# A nanobody against a PaaI family thioesterase

The target is a PaaI family thioesterase from Bacillales, possibly one domain of a larger protein. Its binding site combines β-strands, loops and parts of helices.

Target sequence: MLYQDAQRTDMLRKKALLNELYDNIERCSIEELELLKHLTNSLNKTRGSGFHFLGHSLGIEWVAENEAVMHLGLHNENRYGHAQGGALYTLADVTIAKQIIDKLPDDKNVYTLEMKMNYFKPGHGGQLHAKSSILHWGRKTVVGECDILDESEELVAKAIGTFYVARKRV

Starting nanobody: QVQLQESGGGLVQPGGSLRLSCAASGTGKDLYSMGWYRQAPGKERELVASITNSGTTYYAESVEGRFTISRDNVKNTLYLQMNSLKPEDTAMYYCRDLYRSSWGQGTQVTVSS

Numbering is sequential along each chain and follows no antibody scheme. All substitutions are in the binder. Every structure and effect described here is computed, and none has been measured in a laboratory.

## 1. p.Ser50Asp

Binder Ser50, in CDR2, hydrogen-bonds to the backbone of target Val63. The p.Ser50Asp mutant is predicted to be a large regression from the starting design. No reliable pose emerges, but a carboxylate is probably hard to accommodate so close to the target's strand.

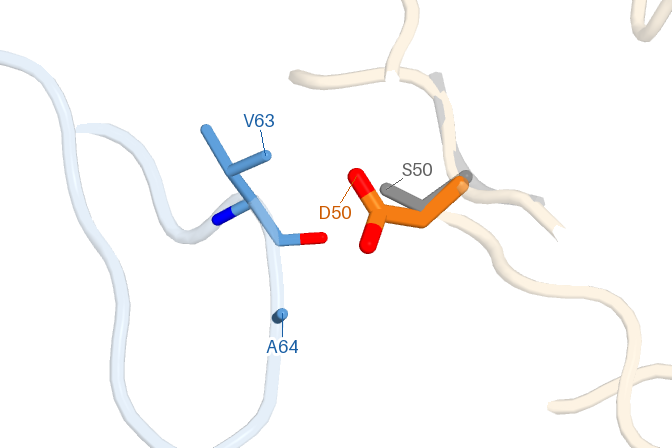
The p.Ser50Asp mutant laid onto the earlier pose beside target Val63 and Ala64, with the old side chain gray, the new one orange and target residues blue. The close-ups each come from a single predicted structure, whose polar contacts are dashed; only those that persist from model to model count as bonds in the text.

## 2. p.Ser54Ala

Binder Ser54 hydrogen-bonds to target Glu61 and His71, and its backbone also bonds to Glu61. The p.Ser54Ala mutant is a weaker predicted binder than the starting design. Alanine only grazes both partners, and new contacts elsewhere apparently cannot replace the hydroxyl.

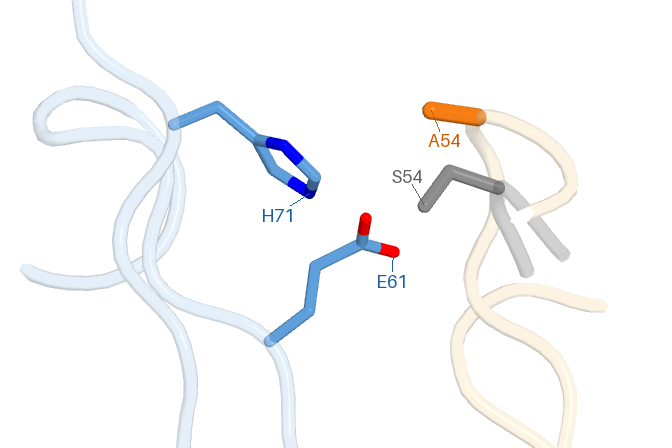
The p.Ser54Ala substitution with target Glu61 and His71.

## 3. p.Thr52Asn

Binder Thr52 lies against target Glu61 and hydrogen-bonds to it. For p.Thr52Asn, predicted binding is much lower. The complex cannot be placed with confidence; asparagine remains polar but may lack the compact shape this position needs.

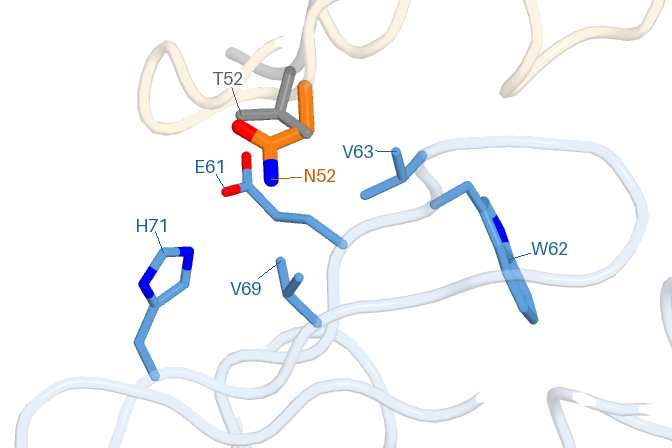
The p.Thr52Asn mutant overlaid on the earlier pose, with target Glu61, Trp62, Val63, Val69 and His71.

## 4. p.Leu98Ile and p.Tyr99Leu

In CDR3, Leu98 contacts target Trp62 and Val63, and its backbone bonds to target Lys98. Binder Tyr99 touches the target's Ser49, Phe51, His56 and Trp62, and bonds to the Trp62 backbone. With p.Leu98Ile and p.Tyr99Leu, predicted binding moves sharply downward. No dependable pose is found, and the two effects cannot be separated.

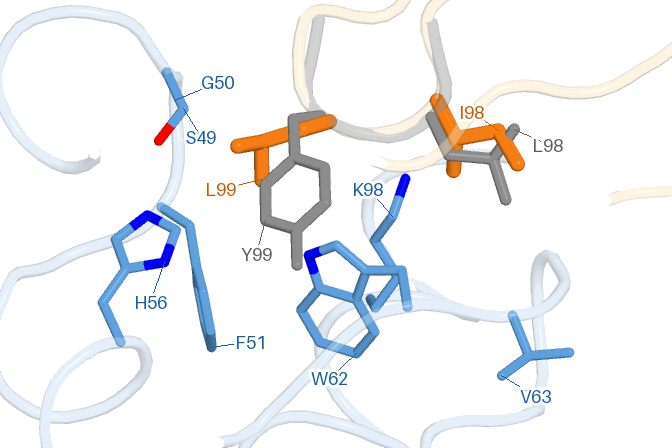
The p.Leu98Ile and p.Tyr99Leu mutant superimposed on the earlier pose, near target Phe51, His56, Trp62 and Val63.

## 5. p.Gly28Asn and p.Tyr99Asn

Binder Gly28, in CDR1, has no steady partner, while Tyr99 sits against target Ser49, Phe51, His56 and Trp62. Once p.Gly28Asn and p.Tyr99Asn are introduced, the modelled interaction strengthens, and this mutant becomes the best design so far.

Asn28 brushes target Arg47 and Gly48, and Asn99 keeps only the Ser49 contact. Binder Asn53 now meets target Lys45, and binder Thr56 bonds to target Gln127. Neither substitution can be credited alone, but the aromatic ring is evidently dispensable.

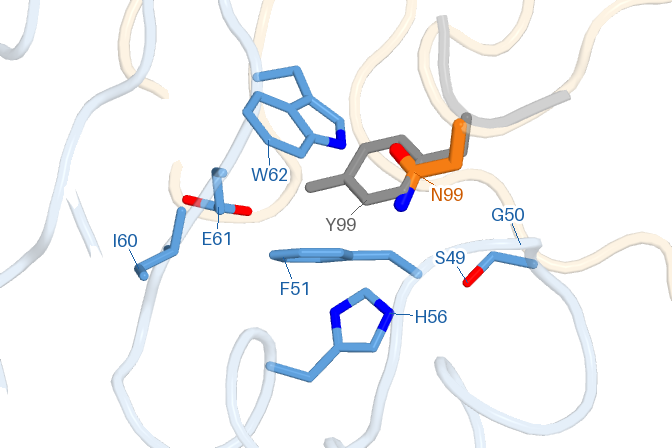
The p.Tyr99Asn substitution, with target residues including Ser49, Phe51, His56 and Trp62.

## 6. p.Thr52Ser

Binder Thr52 offers target Glu61 both a hydrogen bond and close packing. The p.Thr52Ser mutant is a large predicted regression from the best design so far. Serine keeps both interactions, so the contacts do not explain the loss. Threonine's β-branch may help fill space or steady the loop.

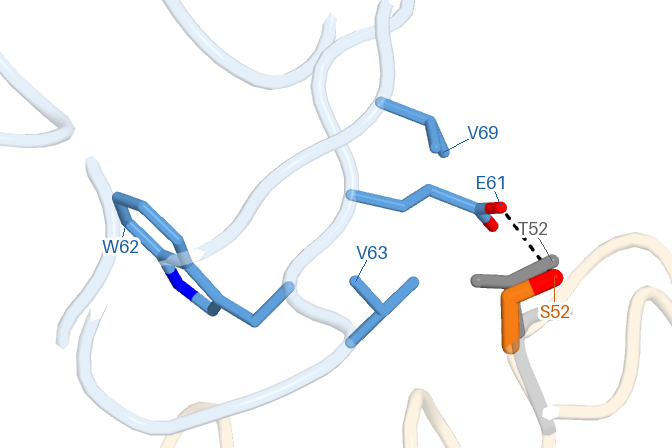
The p.Thr52Ser substitution with target Glu61, Trp62, Val63 and Val69.

## 7. p.Thr52Ile and p.Asn53Ser

Binder Thr52 and the Asn53 backbone both bond to target Glu61, and Asn53 also touches target Lys45. The mutant with p.Thr52Ile and p.Asn53Ser is about level with the best design so far in predicted binding, and is not kept.

Ile52 retains the packing without the hydrogen bond, and binder Ser54 loses its bonds to Glu61. Ser53, however, bonds to both Lys45 and Glu61. These new bonds, or isoleucine's β-branch, may offset the losses.

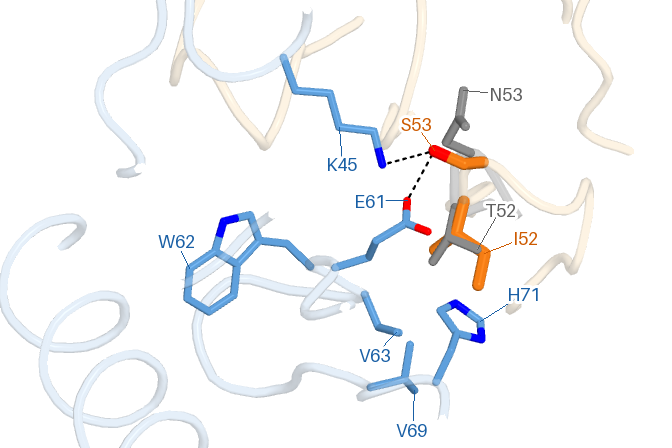
The p.Thr52Ile and p.Asn53Ser substitutions, with target residues including Lys45, Glu61 and His71.

## 8. p.Asn53Glu

Binder Asn53 rests against target Lys45, with its backbone bonded to target Glu61. For p.Asn53Glu, predicted binding is higher, making this the best design so far. Glu53 preserves both contacts and adds a salt bridge to Lys45. That attraction probably outweighs the like charge of nearby Glu61.

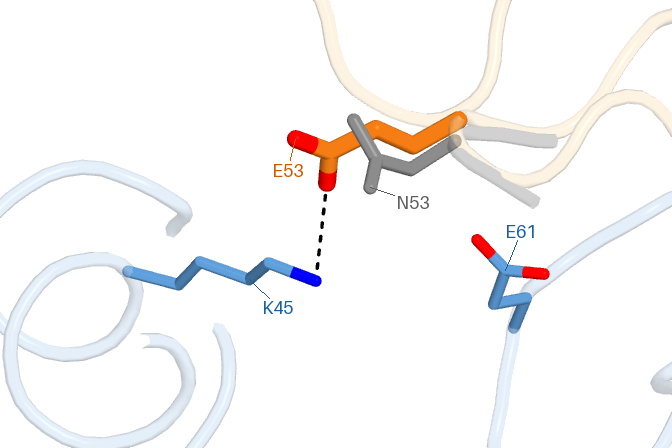
The p.Asn53Glu substitution with target Lys45 and Glu61.

## 9. p.Thr56Val and p.Tyr58Lys

In CDR2, Thr56 hydrogen-bonds to target Gln127, and Tyr58 leans on target Val63. With p.Thr56Val and p.Tyr58Lys, predicted binding moves upward, and both pass into the best design so far.

Val56 makes only glancing contact with the target's Val63, Val69, His71 and Gln127. Lys58 lies along target Glu67 and forms a salt bridge with it. The charge pair is a plausible source of the gain, though neither substitution is tested alone.

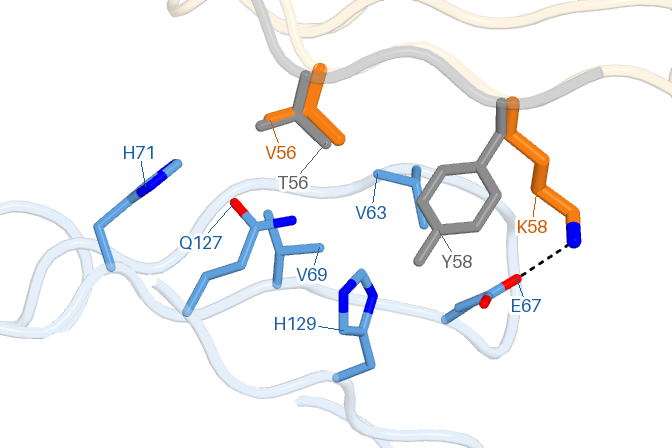
The p.Thr56Val and p.Tyr58Lys substitutions, with target residues including Val63, Glu67 and Gln127.

## 10. p.Thr52Ile and p.Arg100Phe

Binder Thr52 bonds to target Glu61, and binder Arg100 to the backbone of target Gly48. Once p.Thr52Ile and p.Arg100Phe are introduced, the predicted interaction weakens greatly.

Ile52 touches target Glu61 and Val63, while Phe100 covers the target loop from Gly48 to Gly50. Both original hydrogen bonds disappear, and binder Ser54 again loses its bonds to Glu61. Added packing seems a poor exchange here, although either substitution could be responsible.

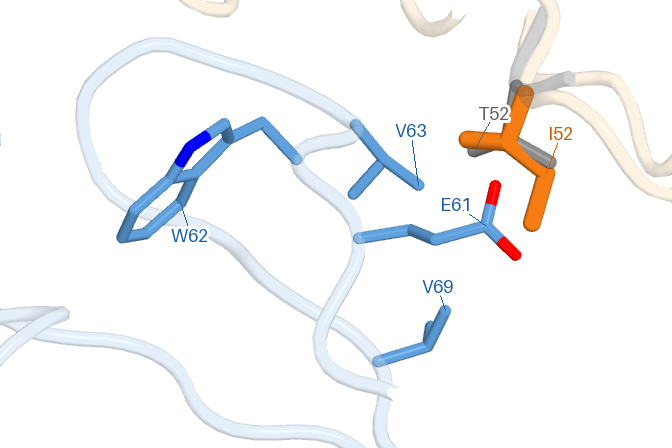
The p.Thr52Ile substitution with target Glu61, Trp62, Val63 and Val69.

## 11. p.Ser33Pro

Binder Ser33, in CDR1, sits against target Trp62 and hydrogen-bonds to its backbone. The p.Ser33Pro mutant falls far behind the best design so far in predicted binding. Proline contacts target Glu61 and Trp62 but cannot donate a hydrogen bond. That loss, perhaps with its constraint on the backbone, is the likely cause.

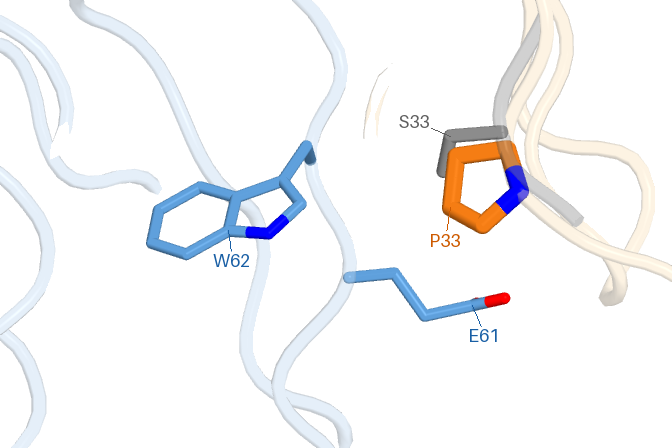
The p.Ser33Pro substitution with target Glu61 and Trp62.

## 12. p.Glu53Gln and p.Leu98Ala

Binder Glu53 pairs with target Lys45, and binder Leu98 packs against target Trp62 and Val63. The mutant with p.Glu53Gln and p.Leu98Ala is a much weaker predicted binder than the best design so far.

Gln53 reduces the salt bridge to a hydrogen bond, and Ala98 no longer reaches Val63. The binder's Tyr37 and Arg96 also lose their bonds to target Glu65. Lost charge and lost bulk may both contribute.

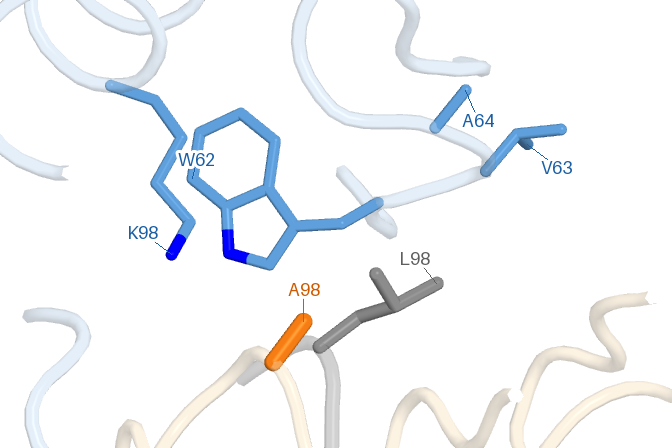
The p.Leu98Ala substitution with target Trp62, Val63, Ala64 and Lys98.

## 13. p.Glu53Asp and p.Arg100Val

Binder Glu53 forms its salt bridge with target Lys45, while binder Arg100 bonds to the target's Gly48 backbone. For p.Glu53Asp with p.Arg100Val, predicted binding is lower.

Asp53 keeps the salt bridge, whereas Val100 gives up the hydrogen bond and touches target Ser49. This points toward the loss of arginine, though the shorter acid could also matter.

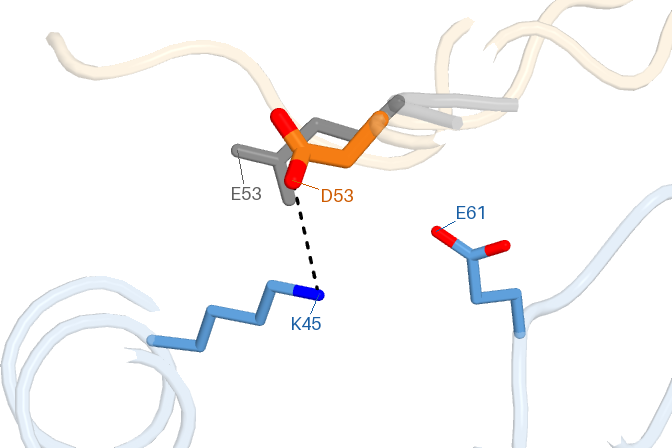
The p.Glu53Asp substitution with target Lys45 and Glu61.

## 14. p.Ser54Thr

Binder Ser54 hydrogen-bonds to target Glu61 and His71. With p.Ser54Thr, predicted binding shows no clear movement, and serine stays. Threonine preserves the bonds and adds packing against Glu61. Set beside the alanine mutant, this suggests that the hydroxyl matters and an extra methyl is merely tolerated.

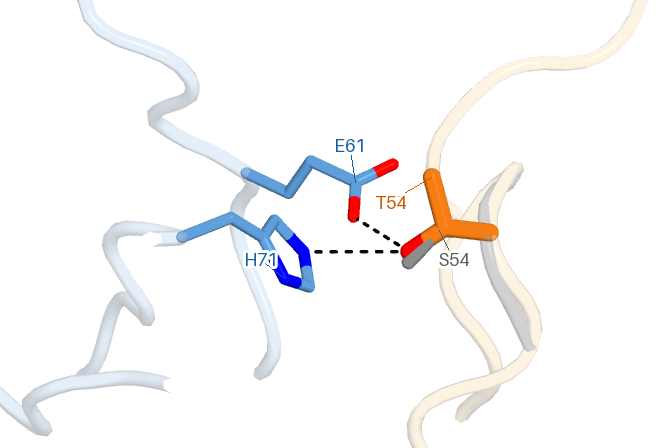
The p.Ser54Thr substitution with target Glu61 and His71.

## 15. p.Ser101Lys

Binder Ser101, in CDR3, hydrogen-bonds to the target's helical Lys98 and Asp102. Once p.Ser101Lys is introduced, the modelled interaction persists essentially unaltered, and the substitution is not retained.

Lys101 rests against Asp102 without forming a salt bridge, and binder Arg100 loses its bond to target Gly48. These polar contacts therefore appear replaceable, so the Gly48 bond alone may not explain the earlier losses involving Arg100.

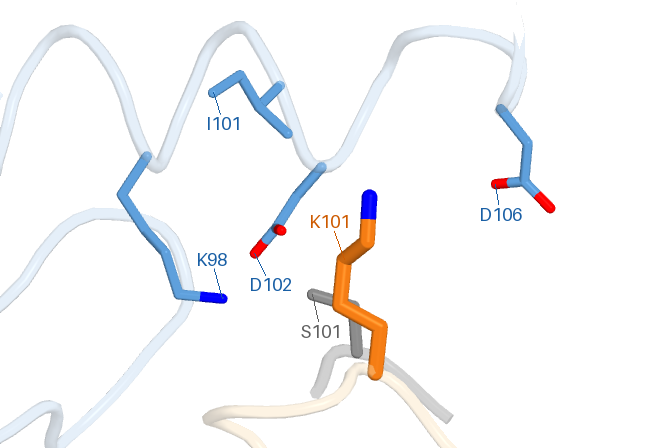
The p.Ser101Lys substitution with target Lys98, Ile101, Asp102 and Asp106.

## 16. p.Asn99His and p.Ser101Pro

Binder Asn99 now touches target Trp62, and binder Ser101 bonds to target Lys98 and Asp102. The mutant with p.Asn99His and p.Ser101Pro is a predicted regression from the best design so far.

His99 reaches target Ser49 and Phe51 as well as Trp62, but Pro101 has no steady partner, and binder Arg100 releases target Gly48. Proline may distort CDR3, or a ring may fit position 99 poorly.

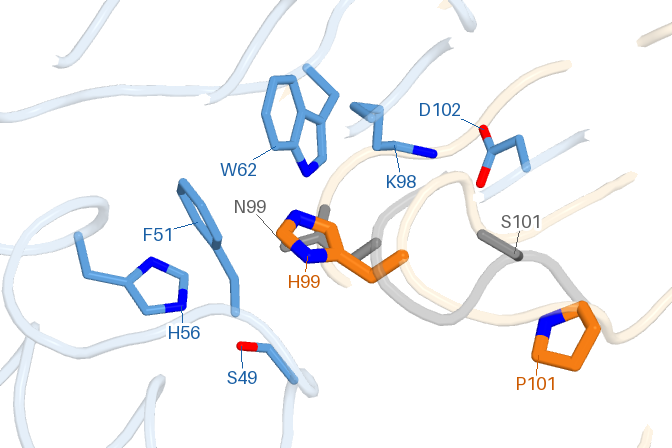
The p.Asn99His and p.Ser101Pro substitutions with target Ser49, Phe51, His56, Trp62, Lys98 and Asp102.

## 17. p.Tyr32Asp and p.Ser50Leu

Binder Tyr32, in CDR1, lies against target Lys45 and Ser49, and binder Ser50 bonds to the target's Val63 backbone. The mutant with p.Tyr32Asp and p.Ser50Leu is a far weaker predicted binder than the best design so far.

Asp32 loses the ring's packing and brings negative charge near target Glu61. Leu50 touches Val63 without the hydrogen bond. Either could be costly, and the earlier aspartate mutant also suggests that position 50 prefers a small hydroxyl side chain.

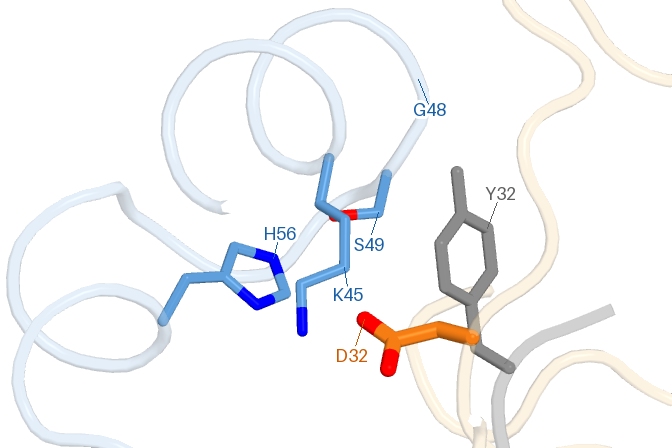
The p.Tyr32Asp substitution with target Lys45, Gly48, Ser49 and His56.

## What the target asks of a binder

The best design overall is mutant 9, carrying p.Gly28Asn, p.Asn53Glu, p.Thr56Val, p.Tyr58Lys and p.Tyr99Asn. It has a confidently modelled interface and is predicted to bind far better than the starting nanobody.

Final sequence: QVQLQESGGGLVQPGGSLRLSCAASGTNKDLYSMGWYRQAPGKERELVASITESGVTKYAESVEGRFTISRDNVKNTLYLQMNSLKPEDTAMYYCRDLNRSSWGQGTQVTVSS

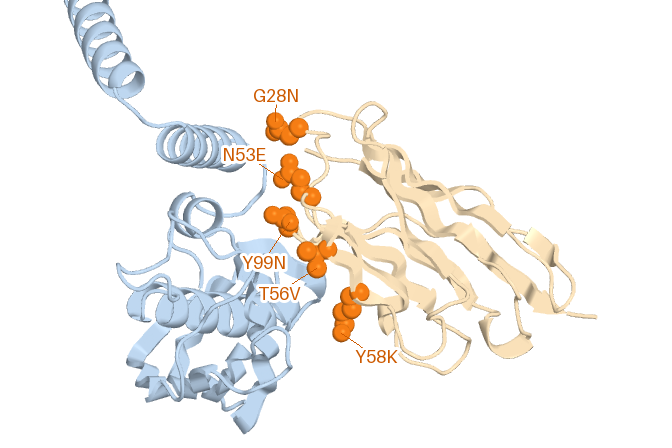
The whole final complex, with the target pale blue, the binder pale orange and side chains that differ from the start as orange spheres.

The predictions favor small hydroxyl side chains along the target strand from Glu61 to Val63: serine at binder positions 33 and 50, threonine at 52, and serine or threonine at 54. Around them, they favor complementary charges, with binder Glu53 facing target Lys45 and binder Lys58 facing target Glu67. Binder Arg96 pairs with target Glu65 and Asp102, and framework Tyr37 bonds to Glu65, though neither is varied.

On evidence from paired substitutions only, the predictions also favor keeping the binder's Tyr32 and Leu98 for packing and Arg100 beside the target's Gly48 loop. Position 99 needs no aromatic ring, and position 101 accepts serine or lysine. The models argue against proline at 33, aspartate at 50, serine or asparagine at 52, and removal of the hydroxyl at 54. More generally, they give little support to trading hydrogen bonds along the target's strand for hydrophobic contact.